The target was a PRC-barrel domain containing protein from Methanosarcina sp.: MSKEFARNLFNKQVMATDGTEIGTLSNIVVEIKGGSIIDMLVAPNPNFDTSKYRKANNFILIPFDSVSAIKDYIIIDKMKARA

The starting nanobody, numbered sequentially along its chain: QVQLQESGGGLVQAGGSLRLSCAASAALSDAYIEGWYRQAPGKERAAAAAAVVILGTNAADSVKGRFTISRDNAKNTVYLQMNSLKPEDTAVYYCAAVDLLRKKMAYWGQGTQVTVSS

Computed backbone of the complex, before any changes:
């Protein structure tokens, strides 16, 4: 069993409601006591402008409240996602 | 109702490796993200401001590429491979299933202790 298991859980793509491809979901931030999801850690696509987003290392932080739909993609509202 | 059971924790010397397992009692739908989080001794944040990053699958995300998450769908089991362990990795490690639709952590295990000695 090689490395193929490493991507199955966090392969979801993140897009904006306007069709912009943002990046790939890498981690989430959860408030432990209540279990609420606070943020997504998203690995941005190379050509995505991250200047208006909070950052942690190589990731942008997108508040989970900005998610409008979850299907094949995680769909976010950019106006809610920016810092 | 799904139950999660962690195993594979224990005492290991610095530089060593451990593989944690999290068995789910039933298959979870694609609306869930499964992962791991940890709580170090004395670092508990009980207030609503407490935040925990679920350790991801990318080597860069697991803080310098030491931790890798993987899944065996046939066994409903998620793994955390921990390499190059350091004393600061000492913690209780929990697996969790996060319900993306409800925006909440829906299931979690009771945790497994990992202790890294120098």
């Amino acid at each position: 069993m090689s490395k193929e298991f490493a991507r199955n859980l966090f392969n979801k793509q993140v897009m904006a409601t306007d069709g912009t491809e943002i990046g790939t979901l890498s981690n989430i931030v959860v408030e432990i006591k209540g279990g609420s999801i606070i943020d997504m850690l998203v690995a941005p696509n190379p050509n995505f402008d991250t200047s208006k987003y909070r950052k942690a290392n190589n990731f942008i932080l997108i508040p989970f409240d900005s998610v409008s739909a979850i299907k094949d993609y995680i769909i976010i509202d950019k106006m809610k996602a920016r810092a | 109702q799904v139950q999660l059971q962690e195993s594979g924790g224990g005492l290991v010397q610095a530089g060593g490796s451990l593989r944690l397992s999290c068995a789910a009692s039933a298959a979870l739908s694609d609306a869930y993200i499964e992962g791991w989080y940890r709580q170090a001794p004395g670092k508990e944040r009980a207030a609503a401001a407490a935040a925990v990053v679920i350790l991801g699958t990318n080597a860069a995300d697991s803080v310098k590429g030491r931790f890798t998450i993987s899944r065996d769908n046939a066994k409903n089991t998620v793994y955390l491979q921990m390499n190059s362990l350091k004393p600061e990795d000492t913690a209780v490690y929990y697996c969790a299933a996060v319900d993306l639709l409800r925006k909440k952590m829906a299931y979690w295990g009771q945790g497994t202790q990992v202790t890294v000695s120098s």

The site centered on the target's strand residues Asn27 to Glu31 and Gly35 to Ile38, with Phe10, Ile32, Phe64 and Ile70 nearby. Initially the binder relied mostly on CDR3: Val98, Leu100 and Met105 covered hydrophobic surface, while Lys103 and Met105 paired backbones with target Ile37 and Gly35. All structures and binding effects here are computed estimates that only experiments could confirm. Each step made replacements in the template, meaning the best design so far.

With L55G in CDR2, predicted recognition of the target continued about unaltered. The leucine had only grazed target Asn27, and glycine made no steady contact. The pose shifted, trading some CDR3 contacts for packing on target Leu9, Phe10 and Ile70. The template stayed.

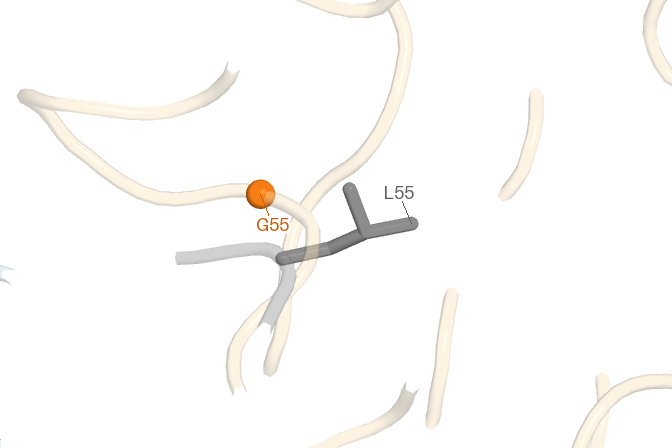
L55G, with the old binder laid onto the new pose; close-ups show old side chains in gray, new ones in orange and target residues, where close enough, in blue. Throughout, dashed lines are the polar contacts of just the one model drawn; the text goes by what most predictions agree on, which may be fewer bonds.

Introducing E34R, I54F, K103R and K104R raised the predicted affinity, and all four were carried forward. In CDR2, Phe54 packed against target Phe10 and Ile28, and its backbone hydrogen-bonded to Asn27, where isoleucine had made only glancing contact. In CDR3, Arg103 kept the lysine's contacts and added hydrogen bonds to the backbone of target Phe64 and Val67, while Arg104 reached that of Gly34. Arginine's branched tip suits backbone carbonyls, though no replacement could be credited alone. CDR1's Arg34 remained marginal.

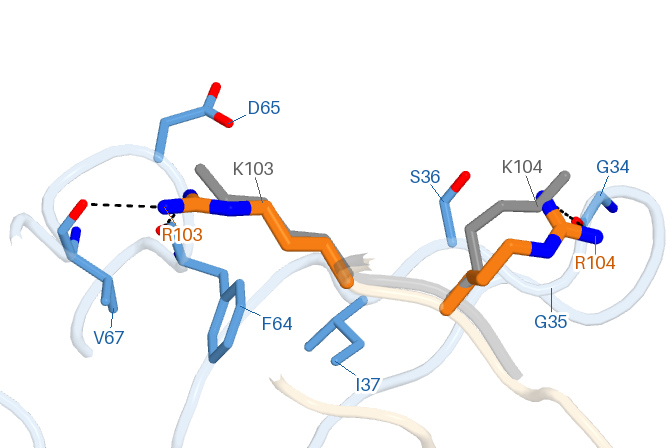
K103R and K104R with target Gly34 to Ile37, Phe64, Asp65 and Val67.

After R34F, A51I, L100T and R104T, the binder was predicted to hold on more loosely than the template. No reliable pose emerged. Threonines displaced the leucine on target Phe64 and Ile70 and the arginine bonded to Gly34, while isoleucine added bulk beside Val29 to Glu31. Any of these could have mattered.

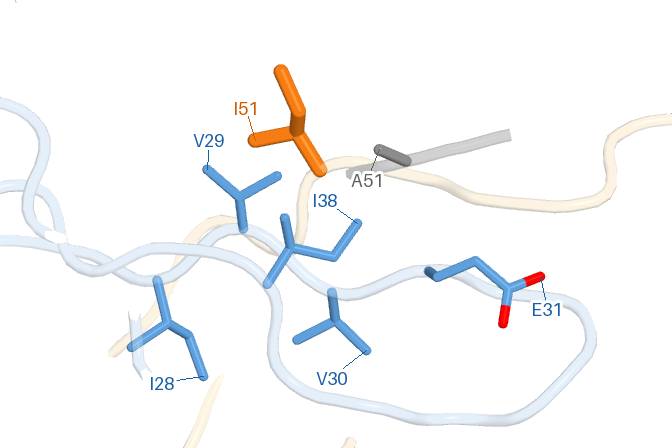
A51I laid onto the earlier pose, beside target Ile28 to Glu31 and Ile38.

For the next step, A31D in CDR1, the predicted verdict was favorable, and it joined the template. Alanine had no steady contact, whereas aspartate lightly touched target Lys12 and Ile70. A negative charge near that lysine may have helped, although no salt bridge appeared.

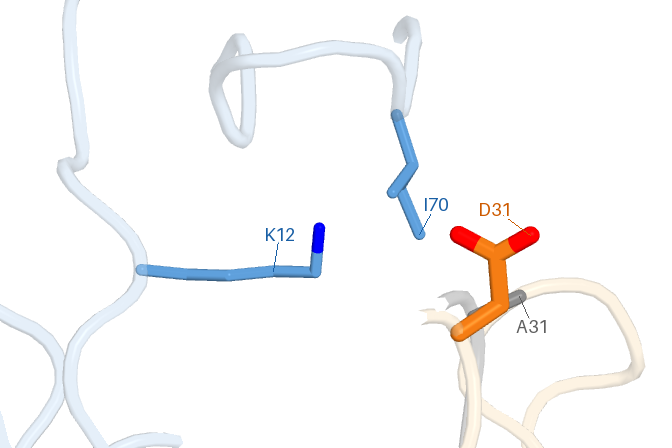
A31D with target Lys12 and Ile70.

When D31I, F54Y, R103H and R104K were made, predicted recognition deteriorated sharply. The set removed the charge near target Lys12, added a hydroxyl to the ring on Ile28, and exchanged both CDR3 arginines. Without a trustworthy pose, the cause remained open.

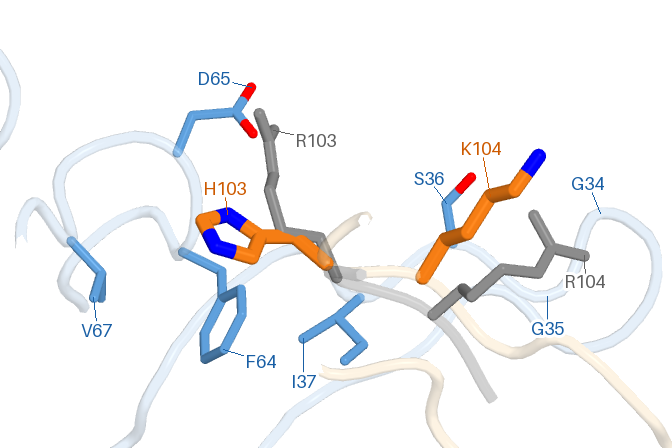
R103H and R104K with target Gly34 to Ile37, Phe64, Asp65 and Val67.

Introducing D99S and M105I into CDR3 greatly raised the predicted affinity, giving a new template. Ile105 kept methionine's packing on target Val30 and Gly35 and its backbone bond, and Ser99, like aspartate, only brushed Ile37. Binder Ile33, Val53 and Trp108 gained packing on target Ile28, Val29 and Ile32, respectively. A strand-favoring branched residue and one less charge beside a hydrophobic surface may both have helped.

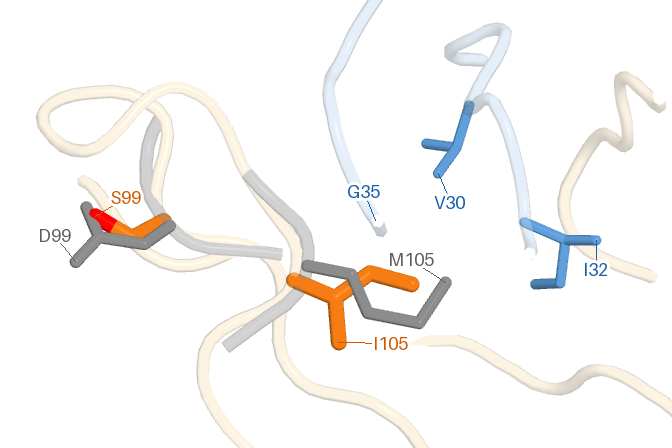
M105I and D99S with target Val30, Ile32 and Gly35.

After I33V and L55G, the modelled hold was looser than the template's. The shorter Val33 kept target Phe10 but lost Ile28, and position 55 still made no steady contact. The pose shifted, breaking binder Val52's backbone pairing with target Val30. Since L55G had been neutral on an earlier template, I33V was the likelier cause.

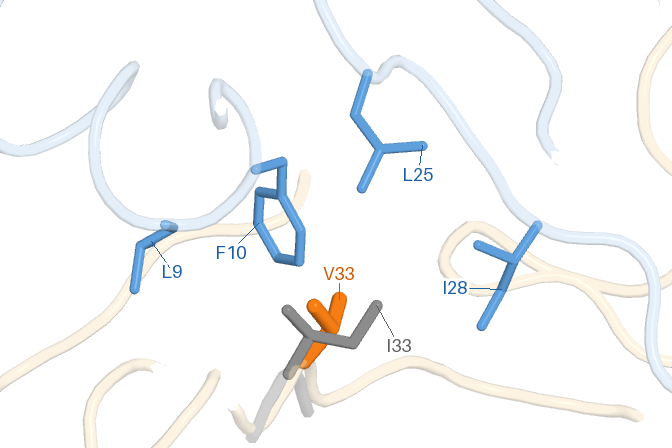
I33V with target Leu9, Phe10, Leu25 and Ile28.

Looking at S99Y, the computed verdict was strongly unfavorable. Tyrosine lost serine's light touch on target Ile37, and binder Ile33 left target Phe10 and Ile28. Binder Ala51 took over Val52's pairing with target Val30, suggesting that the bulky ring disturbed the loops and let CDR2 slip out of register.

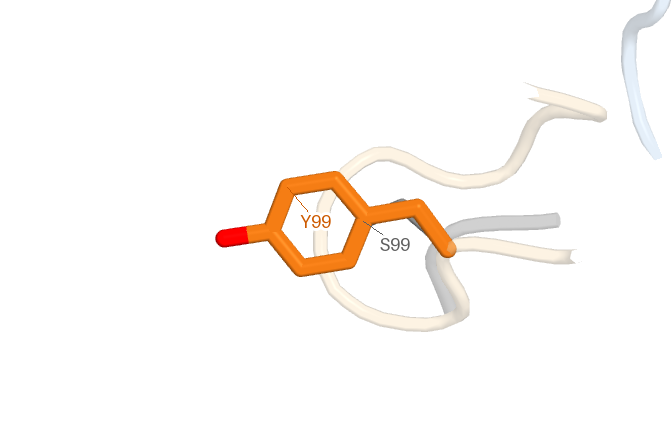
S99Y, with no target residue close enough to be drawn.

With A59V in CDR2, predicted recognition deteriorated. Alanine had nestled against target Asn27 and Phe59, but valine only skimmed Asn27. Binder Ala51 again took Val52's place in a shifted pose, so this spot probably had little room for branching.

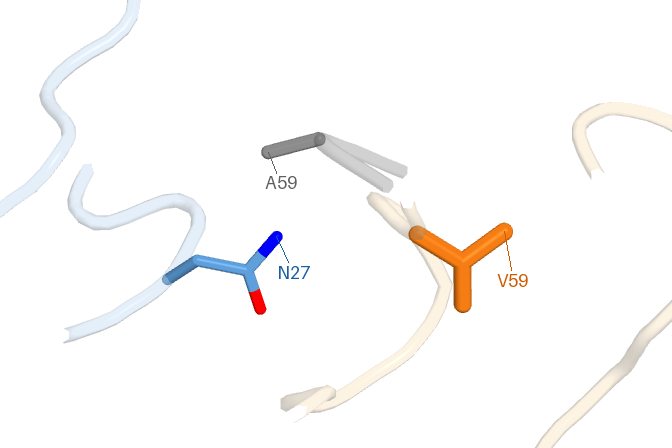
A59V near target Asn27, with the old binder laid onto the new pose.

Introducing V98E and R104Y greatly lowered the predicted affinity. Val98 had covered target Ile28 and Ile37; in a different pose, glutamate instead met Phe5 and Ala6 and formed a salt bridge with Arg7. Tyr104 rested on target Gly35 without arginine's bond to Gly34. The hydrophobic patch probably disfavored a charge, and the new salt bridge did not compensate.

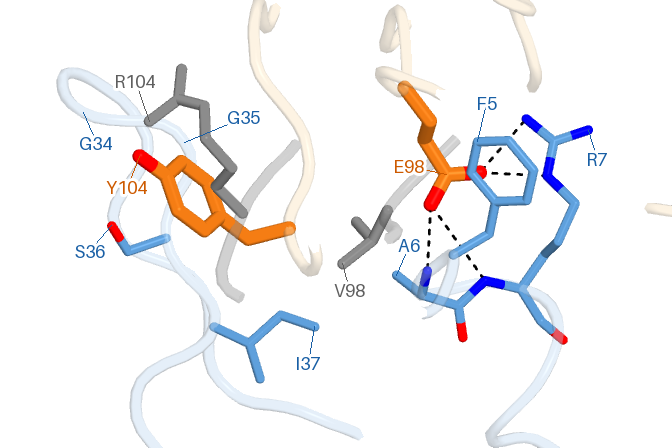
R104Y and V98E with target Phe5 to Arg7 and Gly34 to Ile37.

After I33V, V52I, F54L and R103K, the binder was expected to hold on more loosely than the template. Val33 and Leu54 both lost target Ile28, and Ile52 lost the pairing with Val30. Lys103 stayed on target Ile37 and Phe64 but lacked arginine's extra hydrogen bonds. These chemically conservative replacements apparently added up to a poorer fit.

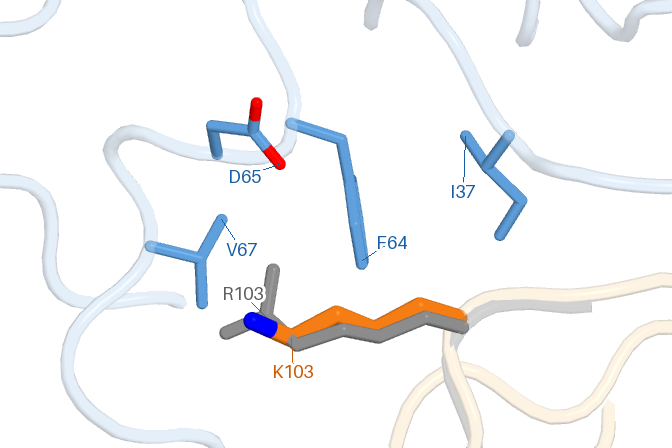
R103K with target Ile37, Phe64, Asp65 and Val67.

For A51G, V52I, R103K and I105E, the predicted verdict was strongly unfavorable. Gly51 stayed peripheral, and this time Ile52 kept its pairing. Glu105, however, abandoned target Val30 and Gly35, and Lys103 traded the backbone bond with Ile37 for a salt bridge to Asp65. Putting a charge at a hydrophobic contact plausibly unseated CDR3, though this was not tested alone.

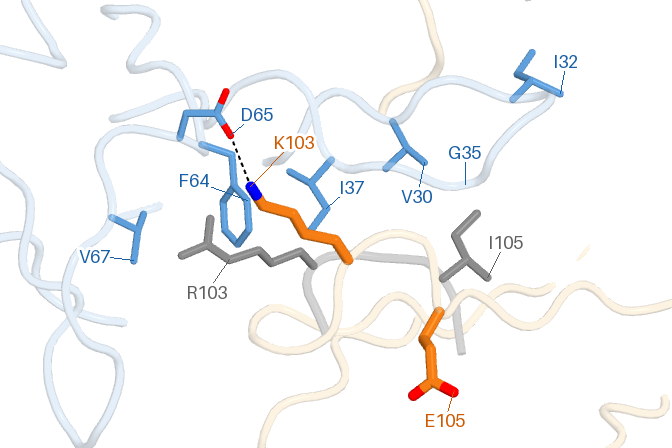
R103K and I105E with target Val30, Ile32, Gly35, Ile37, Phe64, Asp65 and Val67.

When A51V and F54L were made, predicted recognition deteriorated. Leu54 retained none of the ring's contacts with target Phe10, Asn27 and Ile28. Val51, where alanine had been peripheral, took over binder Val52's contacts with target Val30 and Ile32. Either replacement could have driven that slip.

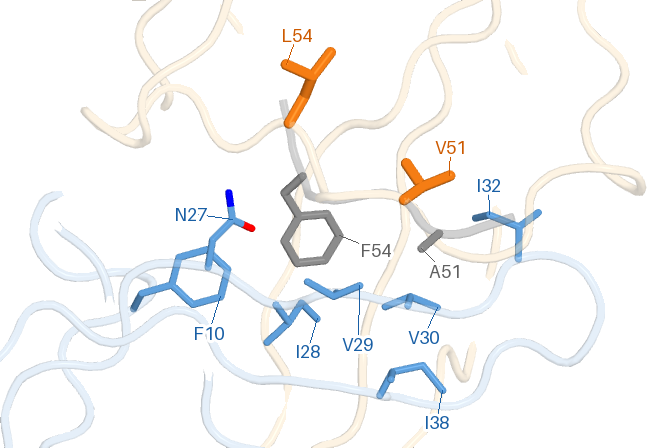
F54L and A51V with target Phe10, Asn27 to Val30, Ile32 and Ile38.

Introducing V52I, V53L, F54L and R103K lowered the predicted affinity. CDR2 rearranged: Ile52 moved from target Val30 and Ile32 to Asn27 and Leu41, while Leu53 left Asn27 and Val29 to pair with Ile28. Leu54 lost the ring's packing, and Lys103 lacked the bonds to target Phe64 and Val67. The new contacts apparently did not make up for the old.

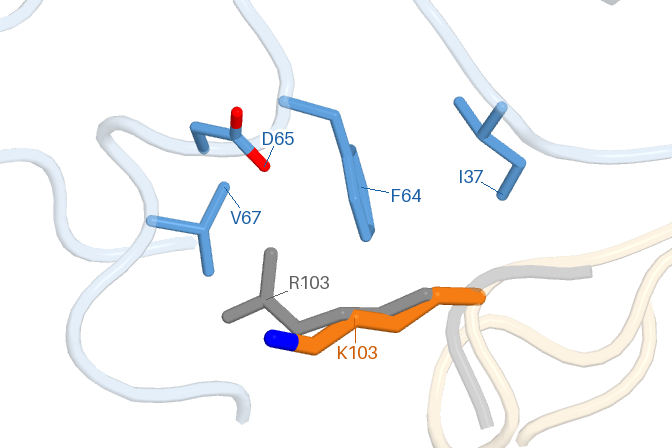
R103K with target Ile37, Phe64, Asp65 and Val67.

After V98Y and R103G, the modelled hold was far looser than the template's. Tyr98 covered target Ile28 and Val30 but lost Ile37. Gly103 kept the backbone pairing while giving up every side-chain contact. The pose shifted and binder Val52 lost its pairing, perhaps through crowding at 98, lost anchoring at 103, or both.

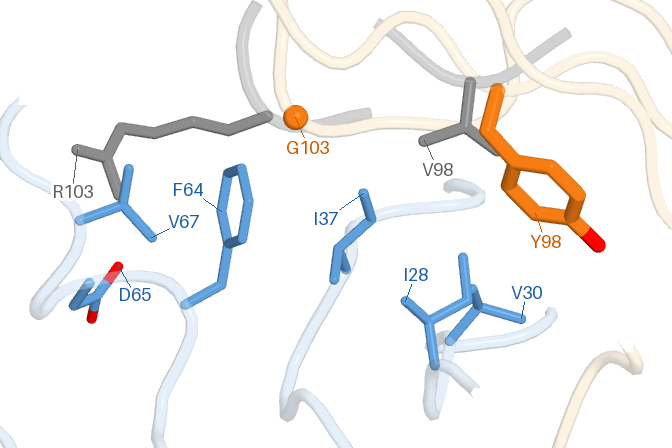
R103G and V98Y with target Ile28, Val30, Ile37, Phe64, Asp65 and Val67.

Looking at L100T alone, the computed verdict was strongly unfavorable. Threonine still touched target Phe64 and Ile70 but lost Lys12, and binder Leu101 left target Ile70. A small polar residue presumably filled this hydrophobic patch poorly, and a new salt bridge from binder Arg103 to target Asp65 did not rescue it.

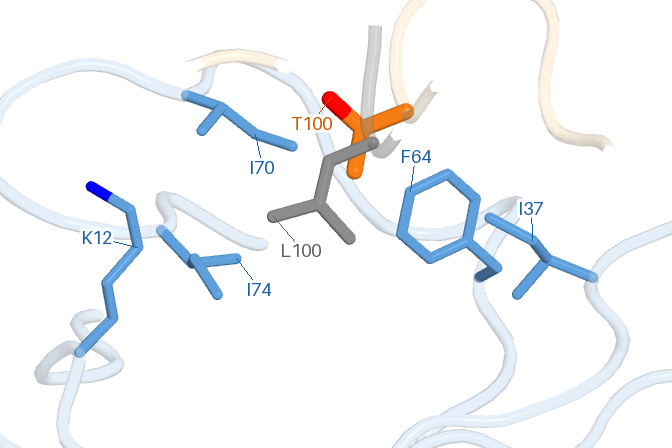
L100T with target Lys12, Ile37, Phe64, Ile70 and Ile74.

With Y32V, I33L, L55G and S99N, predicted recognition deteriorated sharply. Leu33 sat on target Leu9 instead of Phe10 and Ile28, while positions 32, 55 and 99 made at most faint contacts before and after. The pose shifted and binder Val52 lost its pairing. Isoleucine's shape at 33 may have mattered, but the four effects could not be separated.

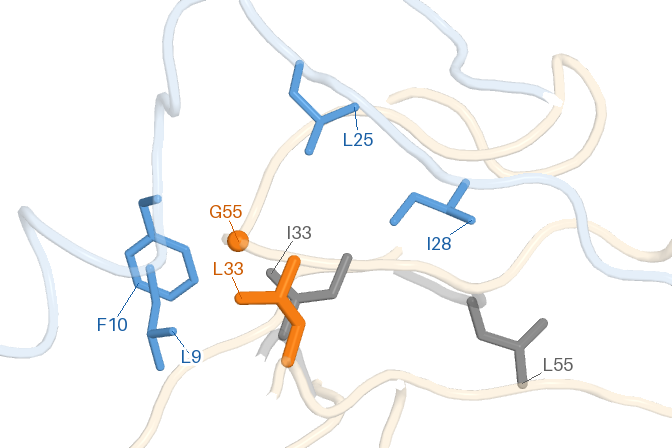
I33L and L55G with target Leu9, Phe10, Leu25 and Ile28.

The best design overall carried A31D, E34R, I54F, D99S, K103R, K104R and M105I, and was predicted to bind far better than the start, with a confidently modelled interface: QVQLQESGGGLVQAGGSLRLSCAASAALSDDYIRGWYRQAPGKERAAAAAAVVFLGTNAADSVKGRFTISRDNAKNTVYLQMNSLKPEDTAVYYCAAVSLLRRRIAYWGQGTQVTVSS

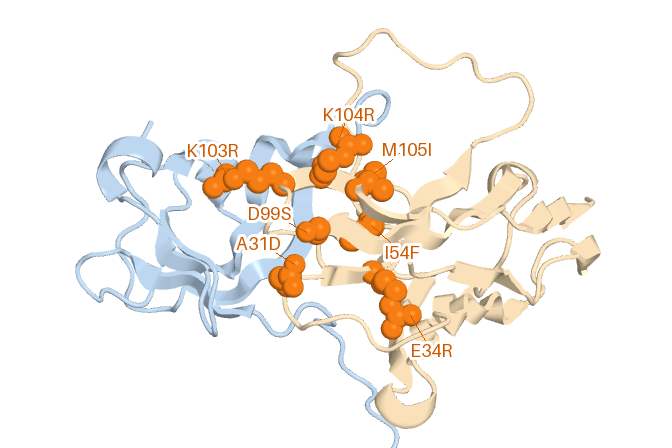
The final complex, with the target in pale blue, the binder in pale orange and side chains differing from the start as orange spheres.

For this target, the predictions favored backbone pairing supported by well-fitted hydrophobic side chains. Binder Ala50 and Val52 paired with target Ile32 and Val30, while Arg103 and Ile105 paired with Ile37 and Gly35. Around these, the preferred binder residues were Ile33 and aromatic Phe54 on target Phe10 and Ile28, compact Val98 on Ile28 and Ile37, Leu100 on Phe64 and Ile70, and Ile105 on Val30. Arginines at binder 103 and 104 reached the target's backbone, and aspartate at 31 helped near its Lys12. Replacements made singly gave the clearest evidence for Asp31, Leu100 and small residues at 59 and 99.

The predictions argued against bulk at binder 59 or 99, a small polar residue at 100 and, less directly, negative charges at 98 or 105. Above all, they disfavored trading the backbone register or hydrophobic packing for an isolated salt bridge.